# Mutating a nanobody against an ester cyclase

The target was an ester cyclase, possibly a single domain of the full protein.

Target sequence: MAEDAKGLARRWFEEVWNKKREEAISEMFAEGREARGLPEPDSVIRGPEEFKKFYRVMVQTFPDLHVDLDDLIEEGDRVAVRWTATMTHLGDGLGYAPTKKALTLVGASFLRCEDGKIVEGVNFMDFTRLIGELKK

Starting nanobody: EVQLVESGGGVVQPGGSLRLSCAASGSSVSDYTNAWYRQAPGKQRELVALITISGITYSADSVKGRFTISRVNAKDTVYLQMNSLRPEDTALYYCYMLFVTPDEVASYWGQGTLVTVSS

Predicted complex (target, then binder):
């Protein structure tokens, strides 16, 4: 049975962000494709290797980062995910000394999926507010 | 191959103490952020305590003041000292190690050791 877009989205967040399996990025994000809006609205990440660079900074900064999926809406090969990420500021990867603050980031991801891989993504989150908390 | 083996779980009365151990093989614990997570039946896995490569420690609010994570690099072992145990601490406790560089993330989980707090 082919995995639907909801299934791929659940597996993506669980394997990549919750279990922190870096290899899953190459398994599930298609080569030569774009992820947009991560972390800032005009940011573009092209392919798994660029995604891994961003991913490593986030995991170093927030080693306990965990994403709960609050809502998933699927139509055809597309899925919209509203999510809540919880984390603790324990690393300096974003340029601020660790504060040990518990932090929450709410966001949404719009994904298109083909043959068990994410082929496009557009992400929305209030990253500026998150960064503001690291300064306090 | 990196392997993590937890030990020290068991049955204990409320107010008692246990010390969990996580022995690492195939790598040095000093190269990792080390953590203990727990999962009670029907609940999501949750962070209990963490120690960074530089030695910064963190404990979840629910266990702060009662549980202490530590690491002995010469033994490649991470510990969780659990004091003043409560029935709500009953869970499967997992050892976790996270390696992060600009070029790699690697993560490893142990199989878990069961802690039961009951009278």
């Amino acid at each position: 049975m082919a995995e639907d877009a909801k299934g791929l989205a659940r597996r993506w967040f669980e394997e990549v962000w919750n279990k922190k399996r870096e290899e899953a990025i190459s398994e599930m994000f298609a080569e030569g494709r774009e992820a947009r809006g991560l972390p800032e609205p005009d940011s573009v990440i092209r392919g798994p290797e660029e995604f891994k660079k961003f991913y490593r900074v986030m995991v170093q900064t927030f080693p306990d980062l965990h994403v709960d999926l609050d809502d998933l809406i699927e139509e055809g090969d597309r899925v919209a995910v509203r999510w809540t990420a919880t984390m603790t500021h324990l690393g300096d990867g974003l340029g601020y000394a660790p504060t040990k603050k518990a932090l929450t980031l709410v966001g949404a991801s719009f994904l298109r999926c083909e043959d068990g891989k994410i082929v496009e993504g557009v992400n929305f989150m209030d990253f500026t507010r998150l960064i503001g908390e690291l300064k306090k | 191959e990196v392997q993590l083996v937890e030990s020290g779980g068991g049955v204990v009365q409320p107010g008692g103490s246990l010390r969990l151990s996580c022995a690492a093989s195939g790598s040095s614990v000093s190269d990792y952020t080390n953590a203990w997570y727990r999962q009670a039946p029907g609940k999501q896995r949750e962070l209990v305590a963490l120690i960074t490569i530089s030695g910064i420690t963190y404990s979840a609010d629910s266990v702060k003041g009662r549980f202490t994570i530590s690491r002995v690099n010469a033994k490649d072992t991470v510990y969780l000292q659990m004091n003043s145990l409560r029935p709500e601490d009953t869970a499967l406790y997992y050892c976790y190690m996270l390696f992060v560089t600009p070029d790699e993330v690697a993560s490893y989980w142990g199989q878990g050791t069961l802690v039961t707090v009951s009278s």

Numbering runs sequentially along each chain, not by an antibody scheme. The target's site spanned helices (Lys19, Glu22, Tyr55, Arg56, Val59, Gln60), strands (Thr88, Lys100) and loops (Lys20, Pro63, Asp64, Leu90, Pro98). The nanobody's CDR3 loop lay against the helical part, while CDR2 reached the strands and Leu90.

All structures and binding effects here were predicted, not measured. Each round mutated the best design so far and was compared with it. Below, residues belong to the nanobody unless assigned to the target.

## Round 1: p.Pro102Trp and p.Val105Trp

Applied together, p.Pro102Trp and p.Val105Trp yielded a much looser predicted binder and were discarded. In CDR3, both original residues had made backbone hydrogen bonds, Pro102 to target Arg56 and Val105 to target Glu22. Val105 had also nestled among the target's Glu22, Tyr55, Arg56 and Val59. The variant could not be placed reliably, perhaps because tryptophan was too bulky.

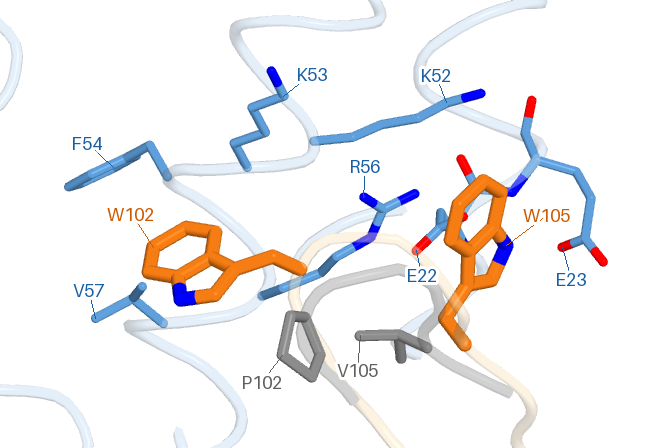
The p.Val105Trp and p.Pro102Trp variant is overlaid on the earlier pose, with old side chains gray, new ones orange and target residues, including Glu22 and Arg56, blue. Only one of the repeated predictions is pictured each time, with dashes for its possible hydrogen bonds; some don't hold up in repeat predictions, and the text doesn't count them.

## Round 2: p.Tyr58Leu and p.Tyr96Asp

Under p.Tyr58Leu and p.Tyr96Asp, the modeled interface became far weaker. Tyr58 in CDR2 had rested on target Thr88 and Leu90, while Tyr96 in CDR3 only grazed target Lys20 and Pro63. No dependable pose remained, and either lost ring could have been responsible.

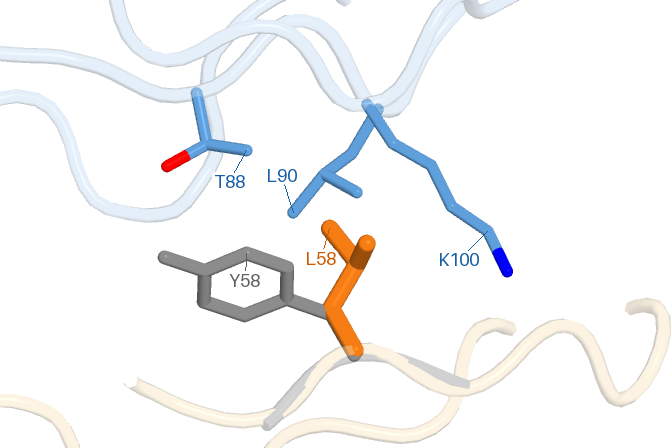
The p.Tyr58Leu variant is overlaid on the earlier pose near target Thr88, Leu90 and Lys100.

## Round 3: p.Thr33Glu, p.Val105His and p.Ser107Thr

With p.Thr33Glu, p.Val105His and p.Ser107Thr, predicted affinity fell sharply. Thr33 in CDR1 had brushed target Pro63, and Ser107 in CDR3 had hydrogen-bonded to the target backbone at Lys19 and Lys20. The variant's position was uncertain. Histidine, like tryptophan, may have crowded the space that valine filled.

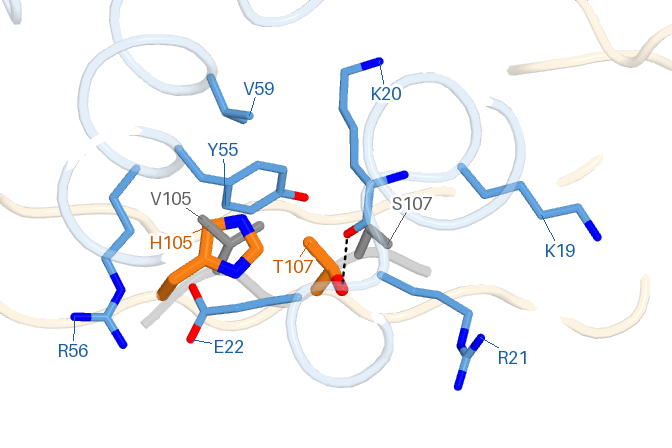
The close-up shows p.Val105His and p.Ser107Thr near target Lys19, Lys20, Glu22 and Tyr55.

## Round 4: p.Thr101Ser and p.Ser107Asn

The pair p.Thr101Ser and p.Ser107Asn was predicted to be highly beneficial and was carried forward. Position 101 in CDR3 only skimmed target Arg56, before and after. Asn107 retained the hydrogen bond to the target's Lys19 backbone but lost serine's contacts with target Lys20. Val100 gained packing on target Val59, while Val105 stopped packing on target Glu22. Asparagine's amide suits backbone hydrogen bonding, but these exchanges did not clearly explain so large a gain.

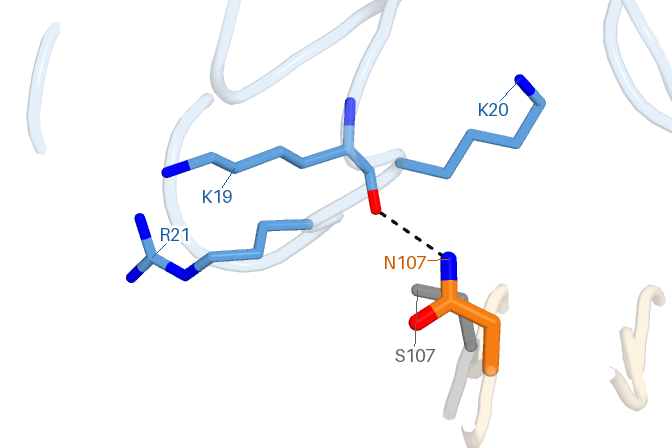
The close-up shows p.Ser107Asn beside target Lys19, Lys20 and Arg21.

## Round 5: p.Tyr58Asp, p.Asp103Glu and p.Glu104Trp

When p.Tyr58Asp, p.Asp103Glu and p.Glu104Trp were modeled, the complex was strongly destabilized. In CDR3, the Asp103 backbone had bonded to target Arg56, and Glu104 had lain at the fringe of target Glu22 and Arg56. No trustworthy pose emerged. A charge at 58, against the target's nonpolar Leu90, was one plausible cost.

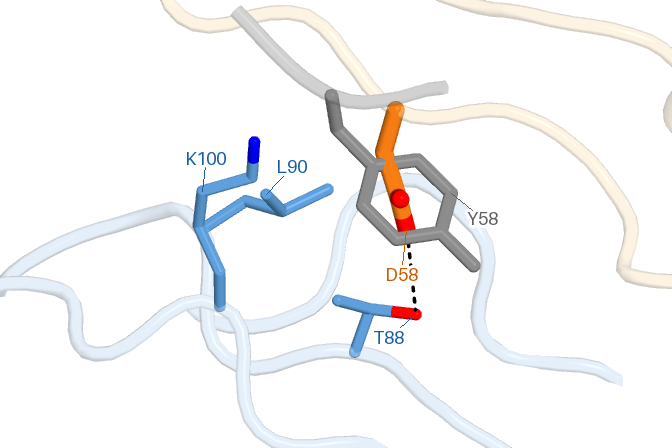
The close-up shows p.Tyr58Asp near target Thr88, Leu90 and Lys100.

## Round 6: p.Tyr96Leu and p.Pro102Ser

Grafting p.Tyr96Leu and p.Pro102Ser onto the best design so far greatly loosened its predicted grip, leaving no settled pose. Tyr96 had scarcely met target Lys20, and serine could in principle have kept Pro102's backbone bond to target Arg56. The contacts therefore offered little explanation.

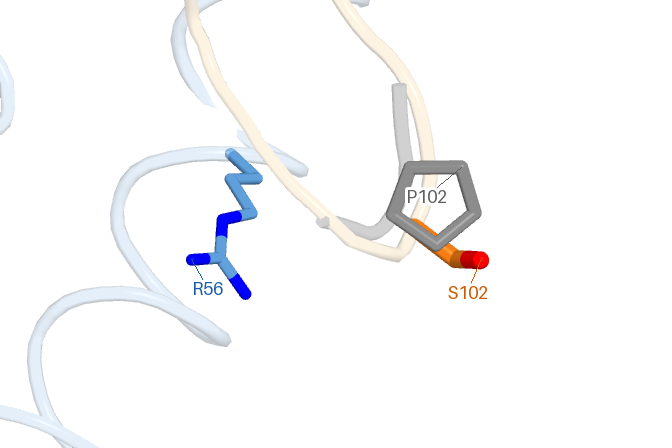
The close-up shows p.Pro102Ser beside target Arg56.

## Round 7: p.Asp103Arg and p.Asn107Arg

Together, p.Asp103Arg and p.Asn107Arg gave a much looser predicted binder, with no credible placement. The replaced residues had bonded to target Arg56 and Lys19, respectively. Both new arginines brought positive charge toward basic target residues, so repulsion may have contributed.

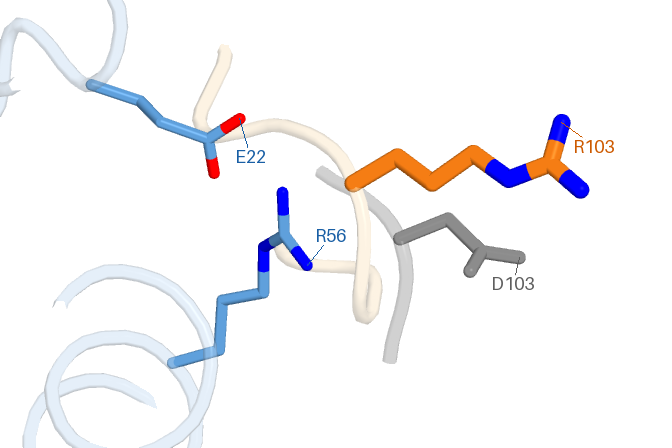
The p.Asp103Arg variant is overlaid on the earlier pose near target Glu22 and Arg56.

## Round 8: p.Ser28Pro, p.Pro102Asp and p.Asp103Glu

Under p.Ser28Pro, p.Pro102Asp and p.Asp103Glu, the modeled interface became stronger, and all three were kept. Position 28 in CDR1 had no stable target contact either way. Asp102 and Glu103 preserved the backbone bonds to target Arg56. Extra negative charge near that arginine may have helped, although no salt bridge appeared. Notably, p.Asp103Glu had also featured in round 5, so a group's outcome was no verdict on each member.

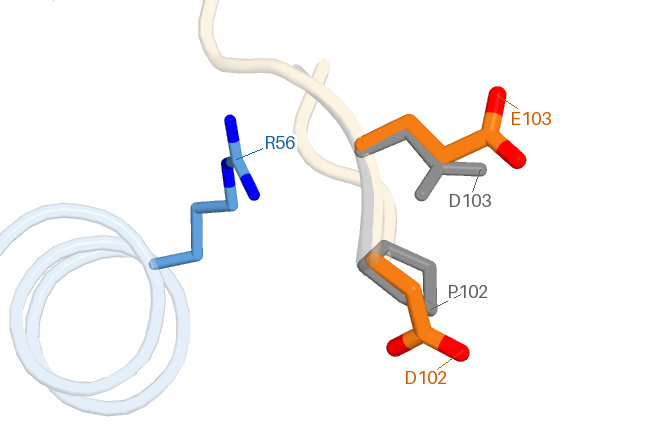
The close-up shows p.Asp103Glu and p.Pro102Asp beside target Arg56.

## Round 9: p.Ile56Val, p.Tyr58Phe and p.Asn107His

With p.Ile56Val, p.Tyr58Phe and p.Asn107His, computed affinity dropped steeply, and the pose became unreliable. Ile56 in CDR2 had packed on target Pro98, which the shorter valine may have reached less well. Phenylalanine removed only Tyr58's hydroxyl, while histidine may have fitted the target's Lys19 backbone less well than asparagine.

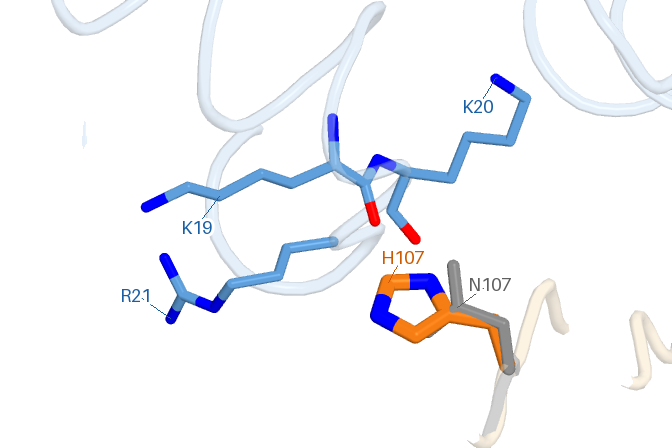
The close-up shows p.Asn107His near target Lys19, Lys20 and Arg21.

## Round 10: p.Leu98Phe, p.Glu103Asp and p.Asn107Gly

The combination of p.Leu98Phe, p.Glu103Asp and p.Asn107Gly was predicted to be very detrimental, and no firm pose resulted. Leu98 in CDR3 had sat on target Val59 and Pro63, where a rigid ring may have fitted poorly. Glycine left no side chain to bond with the target's Lys19 backbone, and aspartate shortened residue 103.

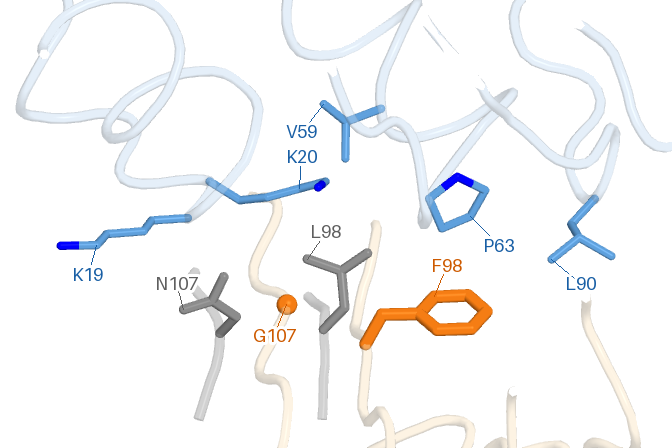
The close-up shows p.Leu98Phe and p.Asn107Gly near target Lys19, Lys20, Val59 and Pro63.

## Round 11: p.Glu103Asp and p.Glu104Asp

Modeling p.Glu103Asp and p.Glu104Asp destabilized the complex. Asp103 kept the backbone bond to target Arg56, but Asp104 sat close to the like-charged target Glu22, and Val105 lost its packing on target Val59. Repulsion and poorer packing probably outweighed the apparent mildness of swapping one acid for another.

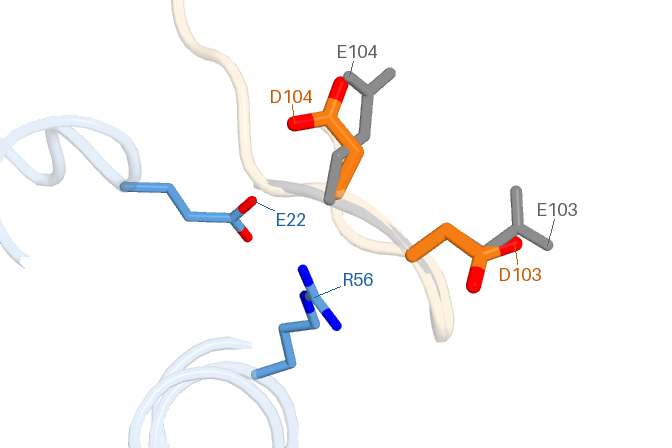
The close-up shows p.Glu103Asp and p.Glu104Asp near target Glu22 and Arg56.

## Round 12: p.Ile56Leu and p.Tyr58Ala

Adding p.Ile56Leu and p.Tyr58Ala improved the predicted grip, and both were retained. Leu56 extended isoleucine's contact with target Pro98 to target Leu90 and Lys100, while Ala58 touched only target Thr88. Thr52 gained packing on target Leu90, and Leu98 on target Lys20. In exchange, Thr57 lost its backbone bond to target Lys100, and Val100 its packing on target Arg56. Removing the ring may have let neighboring side chains close around the target's Leu90.

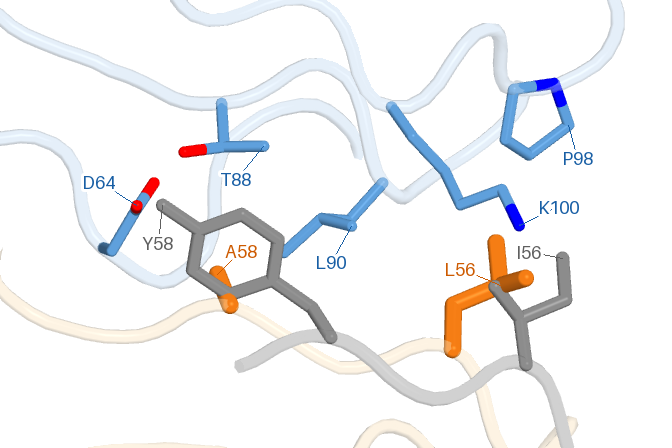
The close-up shows p.Ile56Leu and p.Tyr58Ala near target Thr88, Leu90, Pro98 and Lys100.

## Round 13: p.Leu98Trp and p.Glu103Arg

Introducing p.Leu98Trp and p.Glu103Arg yielded a far looser predicted binder that could not be positioned with confidence. Tryptophan may have overfilled Leu98's place against target Lys20, Val59 and Pro63, while arginine again put positive charge near target Arg56.

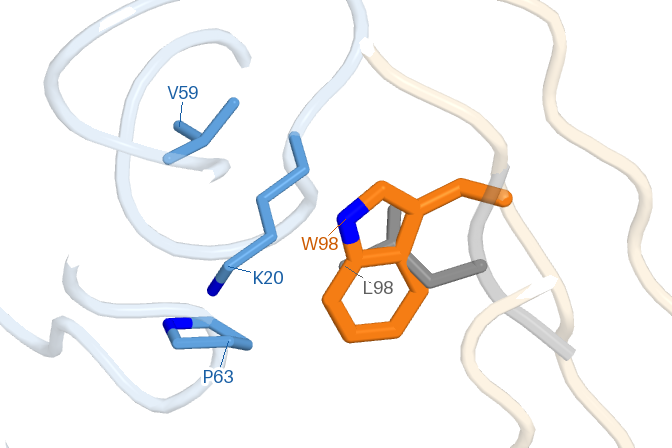
The close-up shows p.Leu98Trp near target Lys20, Val59 and Pro63.

## Round 14: p.Leu98Thr and p.Glu104Leu

Under p.Leu98Thr and p.Glu104Leu, the computed interface became much weaker, without a well-defined pose. Glu104 had been peripheral, whereas Leu98 had covered a largely nonpolar patch of the target. The smaller, polar threonine probably covered it less well.

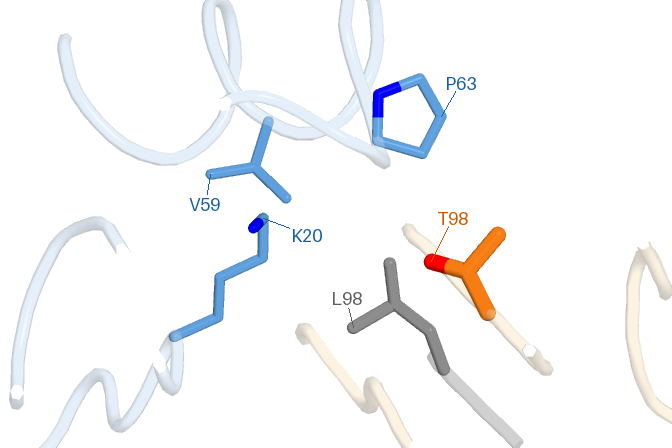
The close-up shows p.Leu98Thr near target Lys20, Val59 and Pro63.

## Round 15: p.Leu56Phe, p.Asp102Leu and p.Glu103Asp

With p.Leu56Phe, p.Asp102Leu and p.Glu103Asp, predicted affinity went down greatly. Yet Phe56 still packed on target Leu90, Pro98 and Lys100, and both backbone bonds to target Arg56 survived. The contacts did not explain the loss, though removing an acid near that arginine may have mattered.

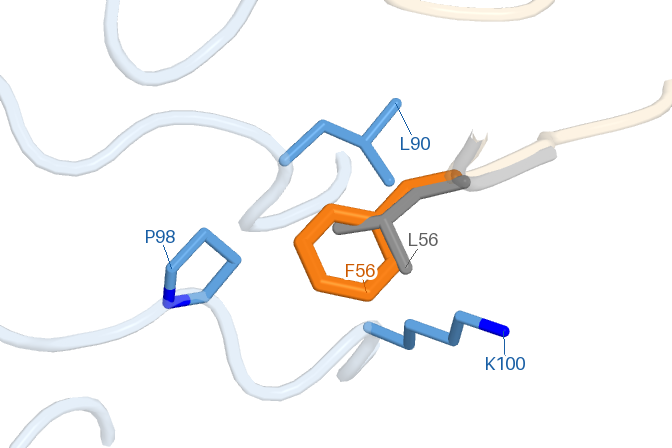
The close-up shows p.Leu56Phe near target Leu90, Pro98 and Lys100.

## Round 16: p.Thr52Trp and p.Ala58Leu

The pair p.Thr52Trp and p.Ala58Leu was predicted to harm binding severely, and no convincing pose was found. In CDR2, Thr52 had rested on target Leu90 and Ala58 on target Thr88. Enlarging both may have crowded the repacked loop.

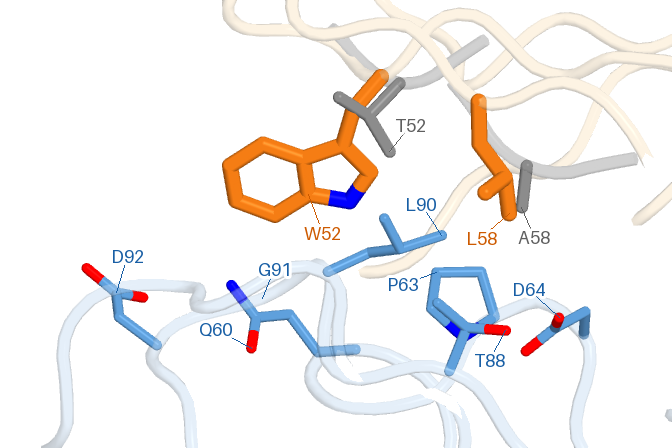
The close-up shows p.Thr52Trp and p.Ala58Leu near target Asp64, Thr88 and Leu90.

## What the target wanted from a binder

The best design came from round 12 and carried p.Ser28Pro, p.Ile56Leu, p.Tyr58Ala, p.Thr101Ser, p.Pro102Asp, p.Asp103Glu and p.Ser107Asn. It was predicted to bind far better than the starting nanobody, through a confidently modeled interface.

Final sequence: EVQLVESGGGVVQPGGSLRLSCAASGSPVSDYTNAWYRQAPGKQRELVALITISGLTASADSVKGRFTISRVNAKDTVYLQMNSLRPEDTALYYCYMLFVSDEEVANYWGQGTLVTVSS

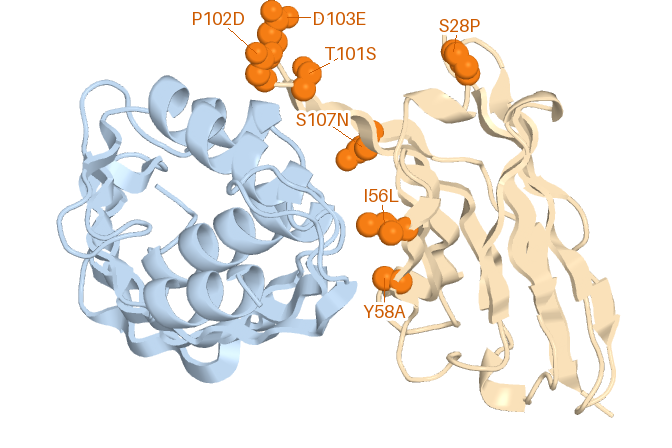
The whole final complex shows the target in pale blue, the binder in pale orange and side chains differing from the start as orange spheres.

Because mutations always came in groups, preferences at single positions remained inferences. In CDR3, the predictions favored medium-sized aliphatic side chains: Leu98 on target Lys20, Val59 and Pro63, Val100 on target Gln60, and Val105 on target Tyr55, Arg56 and Val59. They also favored acids at 102 and 103, whose backbones bonded to target Arg56, and Asn107, which in the final model bonded to the target backbone at both Lys19 and Lys20.

In CDR2, they favored Leu56 paired with a small Ala58, with Leu50, Thr52 and Leu56 gathered around target Leu90. Framework Leu47 added packing on target Asp64.

The predictions argued against large rings at 52, 98 and 105, a small polar residue at 98, arginine at 103 or 107, and an aspartate at 104 close to target Glu22.